The surface this nanobody covers is a patch of helices and loops, mixing acidic, aromatic and aliphatic side chains. It belongs to a barstar family protein from an unclassified Lewinella, and the sequence shown may be one domain of that protein. Every structure and every change in binding described here is computed, with no measurement behind it.

Target: MRTIELDGTAFDDLEGFYNEVERKLTSGLDWRVGHNLDAFNDILYGGFGVHEPHEAVNLIWRHSGRSQQVLGWPETEKYWATKVRTFHPNNRHIALARLESAKRQDGPTLYEMLCSIIREHPSLTLMEE

Starting nanobody: QVQLVESGGGLVQAGGTLKLSCAASGSISSFSYLAWYRQAPGKQRELVASILRGRIFYYADSVKGRFTISKDNAENTLYLRMNSLKPEDTAVYYCKASLRLDGLSFKYWGQGTQVTVSS

Predicted complex (target, then binder):
């Protein structure tokens, strides 16, 4: 079983997280995957340069406590504020509701959203360290 | 919101062929991930085959060369053609459709169709 590590000291925001994903999960590609949650989810299926499609992987999130802080409520609010402007019109009301929830510190942080995405992939075992 | 309905299961002799269909109530072209899973009695649900972003992505080793996944966007239907069926292929077969759009997760499962392969 392959082990892949995400280094929680290597990023301070969501864009930095996407860069760490590129370094650790797509380093075998000769092209660049988009910096968004949809692309992140696709990468987790495998076949993007590092692990194979549906390969069983231990995914270790090093210094996850730091990541909980840097991807906490301020970054979560920033994320949804941007998405209010950029979502497809049919989904904009969802972004507005999520922005309001983030302002109340209700619902998931970005950190929790990223972990939830990882955990939707049964071939991956997420270890927060 | 989207309903998935499997059909085409049944009883078949070993060596036989079945074609499963999964009809979607919405546009199947909207889903980035489409898959067939199966669950034999007393076993965990296992992935059989999948399509990611419109391309064949995965086949389980136990079905490679025997099963073919495909889709028809115009008919909003996912297919699994199963050749050279074996008793160990006996299971309830489920279709799954999912996508992530703007960071939002949408996942749908069918109710399943029984495939029984007699020796």
């Amino acid at each position: 079983m392959r082990t892949i590590e995400l280094d929680g000291t290597a990023f301070d925001d969501l864009e930095g997280f996407y860069n760490e994903v590129e370094r650790k999960l797509t380093s075998g590609l000769d092209w660049r995957v988009g910096h968004n949650l949809d692309a992140f989810n696709d990468i987790l299926y495998g076949g993007f340069g590092v692990h194979e499609p549906h390969e069983a992987v231990n995914l270790i999130w090093r210094h996850s406590g730091r990541s909980q802080q840097v991807l906490g409520w301020p970054e979560t609010e920033k994320y949804w504020a941007t998405k209010v402007r950029t979502f497809h019109p049919n989904n904009r009301h969802i972004a507005l509701a999520r922005l309001e929830s983030a302002k109340r510190q209700d619902g998931p942080t970005l950190y929790e959203m990223l972990c939830s995405i990882i955990r939707e992939h049964p071939s991956l075992t997420l270890m927060e360290e | 919101q989207v309903q998935l309905v499997e059909s085409g299961g049944g009883l078949v002799q070993a060596g036989g062929t079945l074609k499963l269909s999964c009809a979607a109530s919405g546009s199947i072209s909207s889903f980035s991930y489409l898959a067939w899973y199966r669950q034999a009695p007393g076993k965990q649900r296992e992935l059989v085959a999948s399509i990611l972003r419109g391309r064949i992505f995965y086949y389980a080793d136990s079905v490679k060369g025997r099963f073919t996944i495909s889709k028809d966007n115009a008919e909003n239907t996912l297919y699994l053609r199963m050749n050279s069926l074996k008793p160990e292929d006996t299971a309830v077969y489920y279709c799954k459709a999912s996508l992530r759009l703007d960071g939002l997760s949408f996942k749908y499962w069918g109710q399943g169709t029984q495939v029984t392969v007699s020796s």

Residues are numbered sequentially along each chain, without an antibody numbering scheme. Each candidate makes replacements in the baseline, the best binder so far, and is compared with it.

## Candidate 1: position 103

Problem: What does G103Y do in the binder's CDR3 loop?

Solution: It scores far above the starting design and becomes the baseline. Gly103 only grazes the target's Leu37 and Tyr79, whereas tyrosine packs against Trp80, Met113 and Ile117. The ring probably covers hydrophobic surface that glycine leaves bare. The binder's Asp102 also gains a hydrogen bond to target Tyr79 and no longer sits close to the like charge of target Asp38.

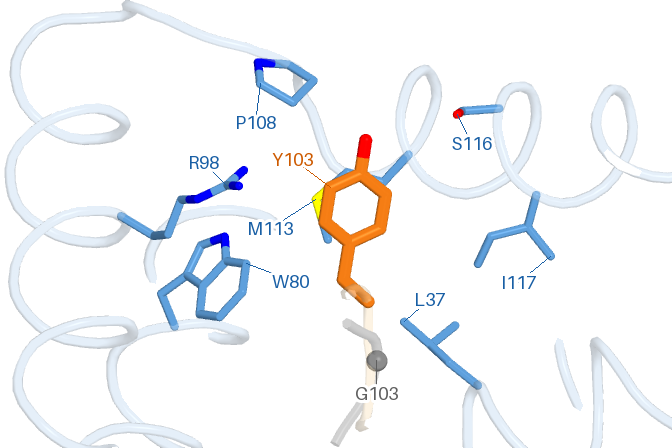
G103Y, with the old residue in gray, the new in orange and target residues, including Trp80, Met113 and Ile117, in blue. In every panel, a dashed line is a polar contact in that particular model; some don't hold up in repeat predictions, and the text doesn't count them.

## Candidate 2: position 52

Problem: How does L52V fare in CDR2?

Solution: Predicted binding is improved, and Val52 is carried forward. Valine keeps leucine's packing on the target's Tyr45 and Phe48 and adds Asp42. The shorter side chain may let the loop settle differently: the binder's Ser32, Ser50 and Arg53 gain hydrogen bonds to target Asp42, His54 and the Val33 backbone, respectively. In exchange, binder Tyr33 loses its hydrogen bond to His54, and binder Phe57 leaves target Tyr45 and Gly46.

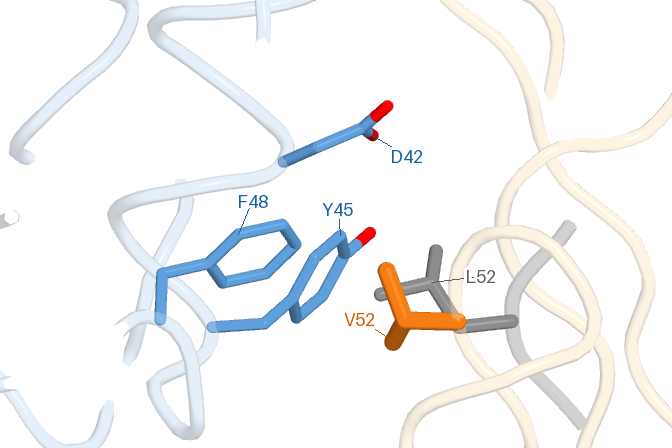
L52V beside target Asp42, Tyr45 and Phe48.

## Candidate 3: position 50

Problem: What follows from S50N in CDR2?

Solution: The candidate ranks far worse. The binder's Ser50 hydrogen-bonds to target His54, but with asparagine the model finds no convincing way to dock the nanobody. An amide can also form hydrogen bonds, so its extra bulk or different geometry may be the difficulty.

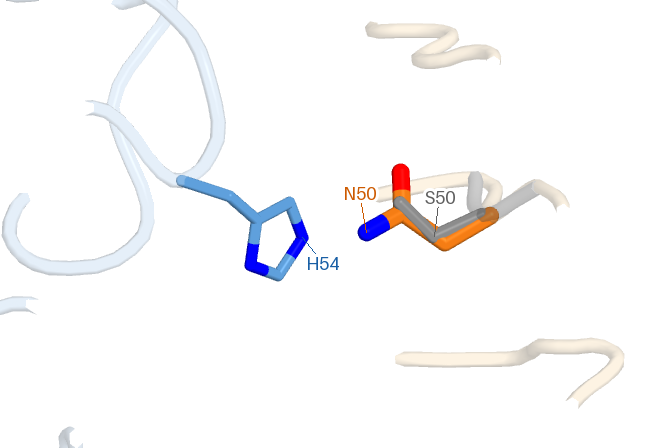
S50N near target His54, with the variant laid onto the earlier pose.

## Candidate 4: positions 57 and 103

Problem: What happens with F57I + Y103H, in CDR2 and CDR3?

Solution: The pair scores above the baseline, and both replacements stay. The binder's Phe57 only brushes target Pro53, and isoleucine makes no lasting contact. Tyr103 packs on the target's Trp80, Arg98 and Met113, while histidine keeps just Trp80. Binder Ser98 gains a hydrogen bond to target Tyr45. The reduced packing does not explain the gain, and neither replacement can be credited alone.

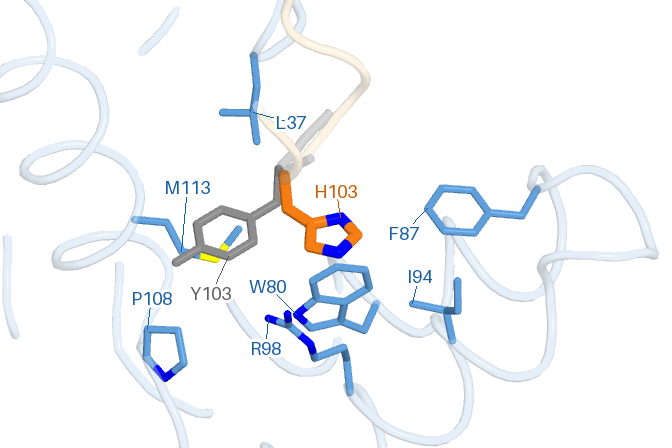
Y103H among target residues including Trp80, Arg98 and Met113.

## Candidate 5: position 101

Problem: How does the model respond to L101E in CDR3?

Solution: Predicted binding is sharply reduced. The binder's Leu101 has only a glancing contact with target Asp38, yet glutamate leaves the complex without a reliable pose. One possibility is that another negative charge is unwelcome beside the binder's own Asp102 and near the acidic target.

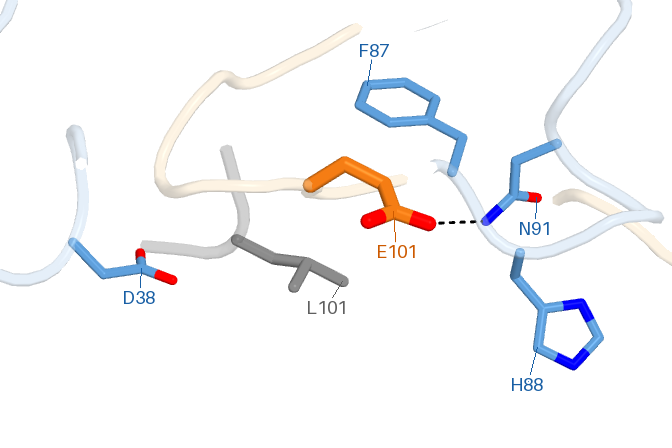
L101E with target Asp38, Phe87, His88 and Asn91.

## Candidate 6: position 102

Problem: What is the effect of D102G in CDR3?

Solution: This candidate scores far below the baseline. The binder's Asp102 hydrogen-bonds to target Tyr79, forms a salt bridge with Lys83 and packs on Lys83 and Phe87. Glycine retains only the backbone hydrogen bond to target Asp38, and the bond from binder Ser98 to target Tyr45 also goes. In this version of the loop, the acidic side chain appears to be an anchor.

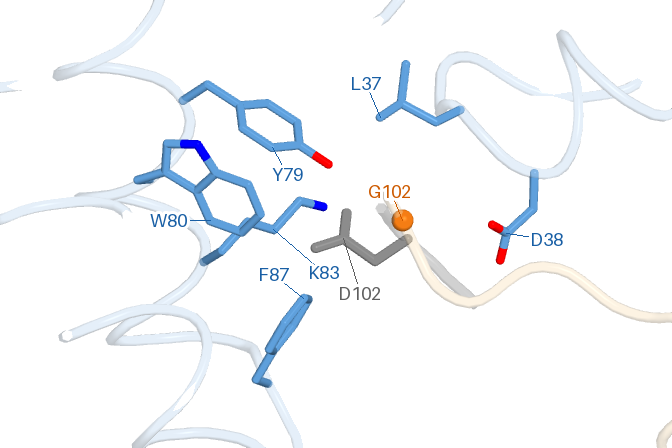
D102G with target Asp38, Tyr79, Lys83 and Phe87.

## Candidate 7: position 52

Problem: Where does V52A leave the design?

Solution: By the model, it is much less likely to bind, and its placement is uncertain. Alanine is probably too small to reproduce valine's packing on the target's Asp42, Tyr45 and Phe48. With leucine also ranking below valine, this spot seems to select for an intermediate size.

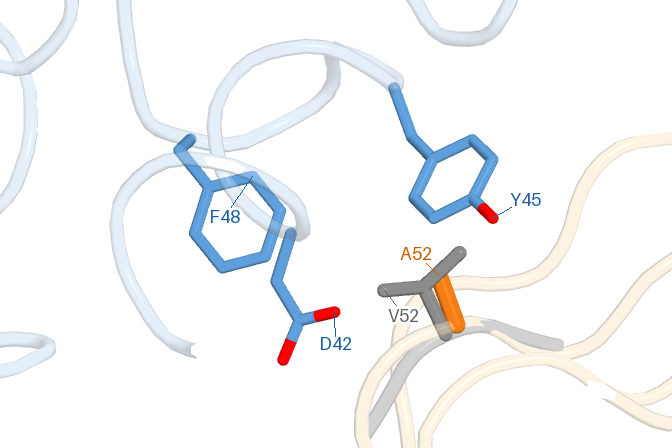
V52A by target Asp42, Tyr45 and Phe48, with the variant laid onto the earlier pose.

## Candidate 8: positions 33 and 102

Problem: What comes of Y33R + D102F, in CDR1 and CDR3?

Solution: The combination ranks far worse, with no dependable pose. It removes the binder's Tyr33 ring, which packs on target Tyr45 and His54, and the acid that engages target Tyr79 and Lys83. This candidate alone cannot apportion the loss.

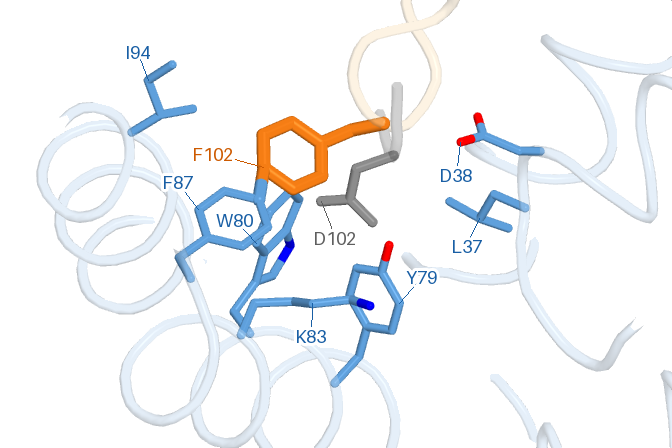
D102F with target residues including Tyr79, Lys83 and Phe87.

## Candidate 9: positions 100, 102, 105 and 107

Problem: How does CDR3 take R100Y + D102E + S105G + K107S?

Solution: Predicted binding is greatly reduced. Tyr100 preserves arginine's packing on the target's Leu37, Asp38, Asn41 and Ile117 but cannot form its salt bridge with Glu120. Glu102 keeps contact with target Asp38 and Phe87 but misses Tyr79 and Lys83. Binder positions 105 and 107 lose their faint contacts with Glu120, and binder Ser98 loses its bond to target Tyr45. The missing salt bridges are plausible causes, though no replacement is isolated.

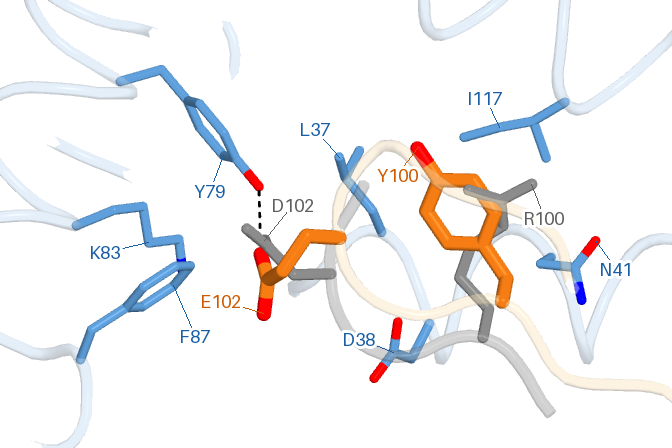
D102E + R100Y with target residues including Asp38, Asn41, Tyr79 and Lys83.

## Candidate 10: position 33

Problem: What does Y33R do by itself?

Solution: It scores far below the baseline, again without a trustworthy pose. A flexible, charged arginine is probably a poor substitute for the flat ring against target Tyr45 and His54. This replacement could account for candidate 8's result, leaving the effect of D102F unknown.

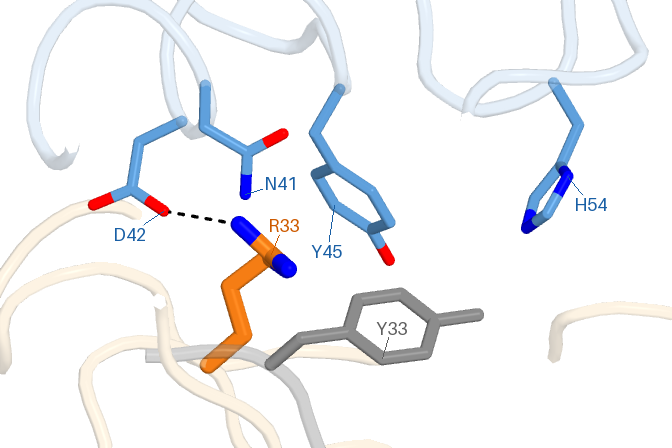
Y33R beside target Asn41, Asp42, Tyr45 and His54.

## Candidate 11: positions 53 and 102

Problem: How does R53A + D102M, in CDR2 and CDR3, compare?

Solution: It ranks far worse. Alanine still touches target Asp42 but loses arginine's salt bridge to it and hydrogen bond to the target's Val33 backbone. Methionine trades aspartate's polar bonds for packing on target Trp80, Phe87, Asn91 and Ile94. Binder His103 gains target Met113, but binder Arg100 leaves target Leu37 and Asp38, and binder Ser98 loses target Tyr45. The new packing apparently cannot offset the combined losses.

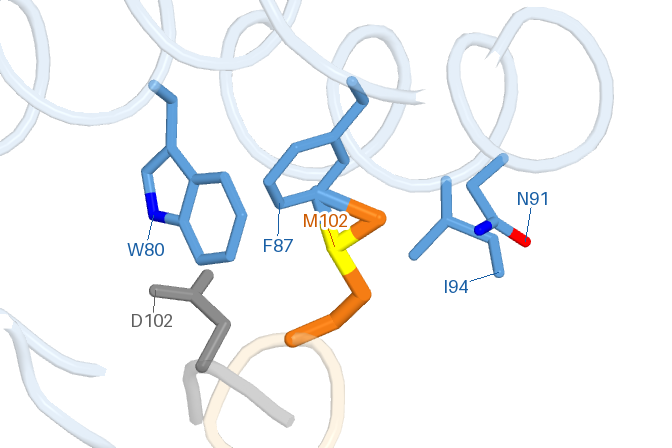
D102M with target Trp80, Phe87, Asn91 and Ile94, with the old binder laid onto the new pose.

## Candidate 12: positions 101 and 102

Problem: What happens when L101E + D102G are made together?

Solution: Predicted binding is essentially unchanged, and the baseline is retained. Glu101, like leucine, just skims target Asp38, while Gly102 keeps only the backbone bond to that residue. Each replacement alone scores far lower, so their effects do not add. The contacts do not explain this, but the pair preserves the loop's net charge, and glycine may give the glutamate freedom to move.

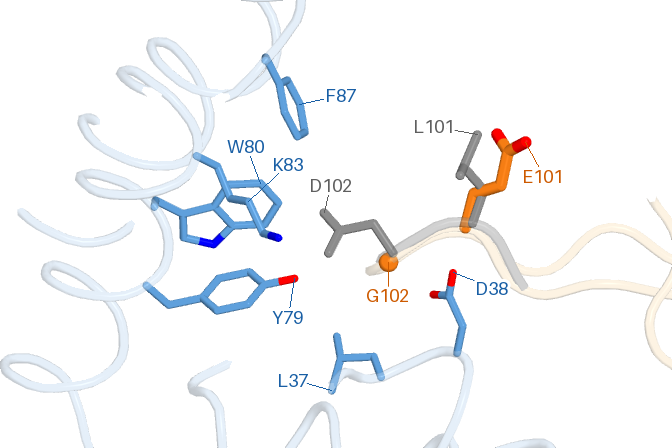
D102G + L101E with target residues including Asp38, Tyr79 and Lys83.

## Candidate 13: positions 98 and 100

Problem: What is the result of S98Y + R100F in CDR3?

Solution: The nanobody is far less likely to bind, by the model, and has no well-defined pose. Bulky rings replace the serine that hydrogen-bonds to target Tyr45 and the arginine that pairs with target Glu120. Crowding, lost charge or both could be responsible.

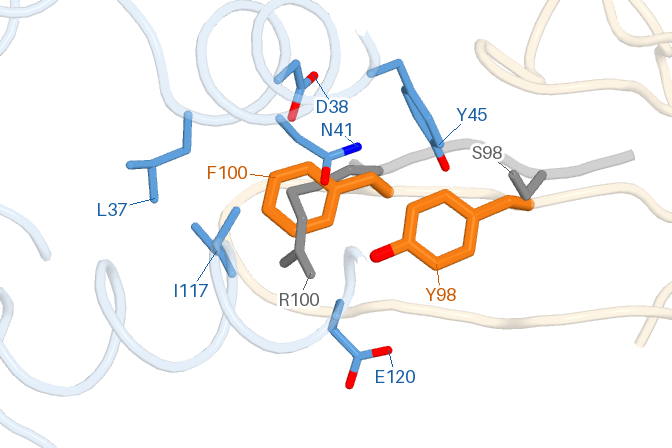
R100F + S98Y with target residues including Tyr45, Ile117 and Glu120.

## Candidate 14: positions 50, 58, 100 and 107

Problem: How does S50W + Y58N + R100W + K107P fare across CDR2 and CDR3?

Solution: It scores far below the baseline and cannot be placed with confidence. The replacements remove serine's hydrogen bond to target His54, tyrosine's packing on target Pro53 and His54, and two positive charges near target Glu120. Proline also restricts the backbone. Any of these could contribute.

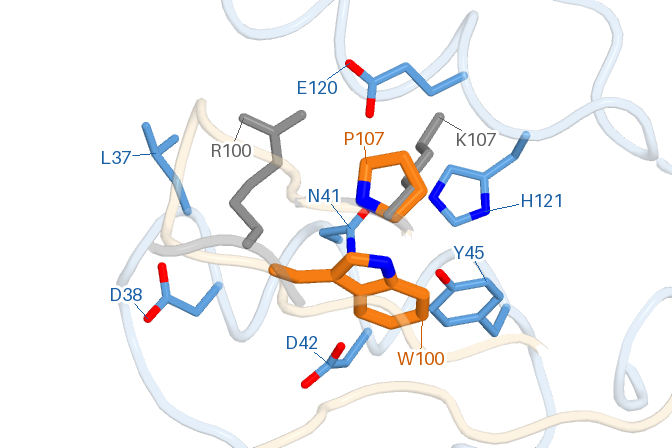
R100W + K107P near target Asp38, Asn41 and Glu120, with the variant laid onto the earlier pose.

## Candidate 15: positions 33, 55, 101 and 103

Problem: What does Y33E + R55S + L101F + H103P do across all three CDRs?

Solution: Predicted binding is heavily reduced, and no credible pose emerges. In the baseline, the binder's Tyr33 rests on target Tyr45 and His54, Arg55 on target Trp31, and His103 on target Trp80, while Leu101 grazes target Asp38. Losing the Tyr33 ring is a suspect, given candidate 10, but the effects cannot be separated.

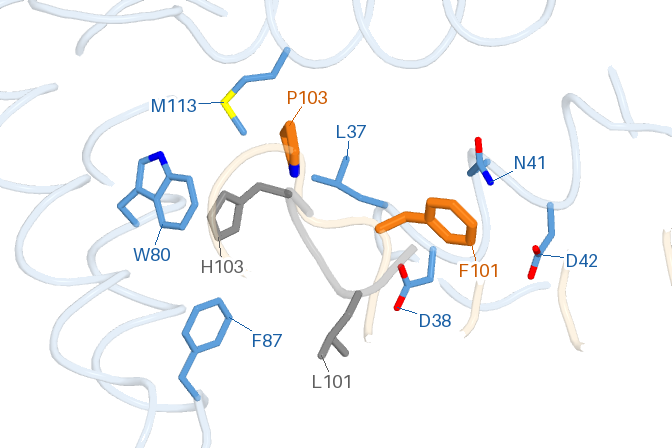
H103P + L101F with target residues including Asp38, Trp80 and Phe87.

## Candidate 16: positions 99, 101, 102 and 103

Problem: What follows from L99R + L101E + D102G + H103Y in CDR3?

Solution: It ranks better, and all four replacements are kept. Binder position 99 has no stable target contact as leucine or arginine. Glu101 leaves the vicinity of Asp38 to pack on the target's Phe87 and hydrogen-bond to Asn91 and the His88 backbone. Gly102 gives up aspartate's bonds and makes only light contacts.

Where histidine packs on target Trp80 alone, Tyr103 adds Tyr79, Arg98, Met113 and Ile117, with hydrogen bonds to Ser116 and, through the backbone, Tyr79. Binder Leu104 gains target Phe87, Asn91 and Ile94, while binder Ser98 loses target Tyr45 and binder Arg100 loses target Leu37. The loop appears to reseat itself. Comparison with candidate 12 suggests that L99R, H103Y or both tip the balance.

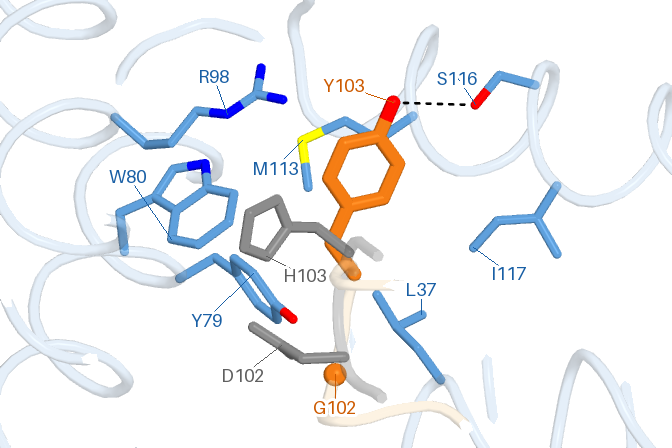
H103Y + D102G with target residues including Tyr79, Trp80, Met113 and Ser116.

## What the target wants

Candidate 16 is the best design overall, scoring far above the start with a confidently predicted interface. It differs from the start by L52V + F57I + L99R + L101E + D102G + G103Y.

Final nanobody: QVQLVESGGGLVQAGGTLKLSCAASGSISSFSYLAWYRQAPGKQRELVASIVRGRIIYYADSVKGRFTISKDNAENTLYLRMNSLKPEDTAVYYCKASRREGYLSFKYWGQGTQVTVSS

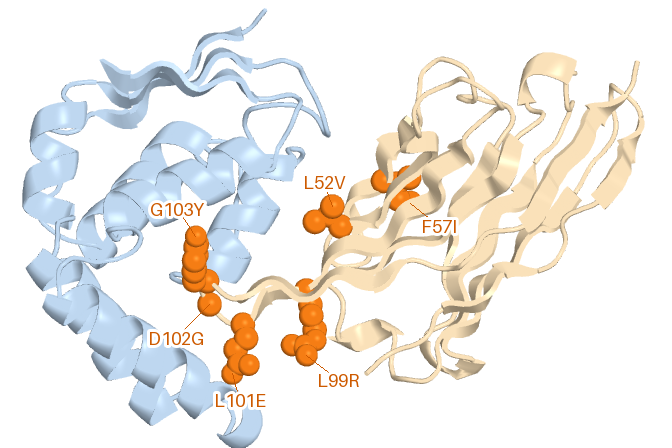
The final complex, with the target in pale blue, the binder in pale orange and side chains that differ from the start as orange spheres.

Around the target's Asp42, Tyr45, Phe48 and His54, the predictions favor a close fit from the binder: an aromatic ring at 33, a small hydroxyl at 50 and valine at 52. Arginine at 33, asparagine at 50 and alanine at 52 each rank far worse alone.

The modelled interface also pairs binder Arg53 with target Asp42, and binder Arg100 and Lys107 with target Glu120. Every candidate that removes one of these charges scores far lower, though always alongside other replacements.

In CDR3, the predictions favor a ring at 103 against target Trp80, with tyrosine reaching on to Met113, Ser116 and Ile117, and the final pose lays binder Leu104 on target Phe87 and Ile94. Binder positions 101 and 102 are best treated as a unit. Leucine followed by aspartate and glutamate followed by glycine both score well, while making only half of that exchange sharply reduces predicted binding.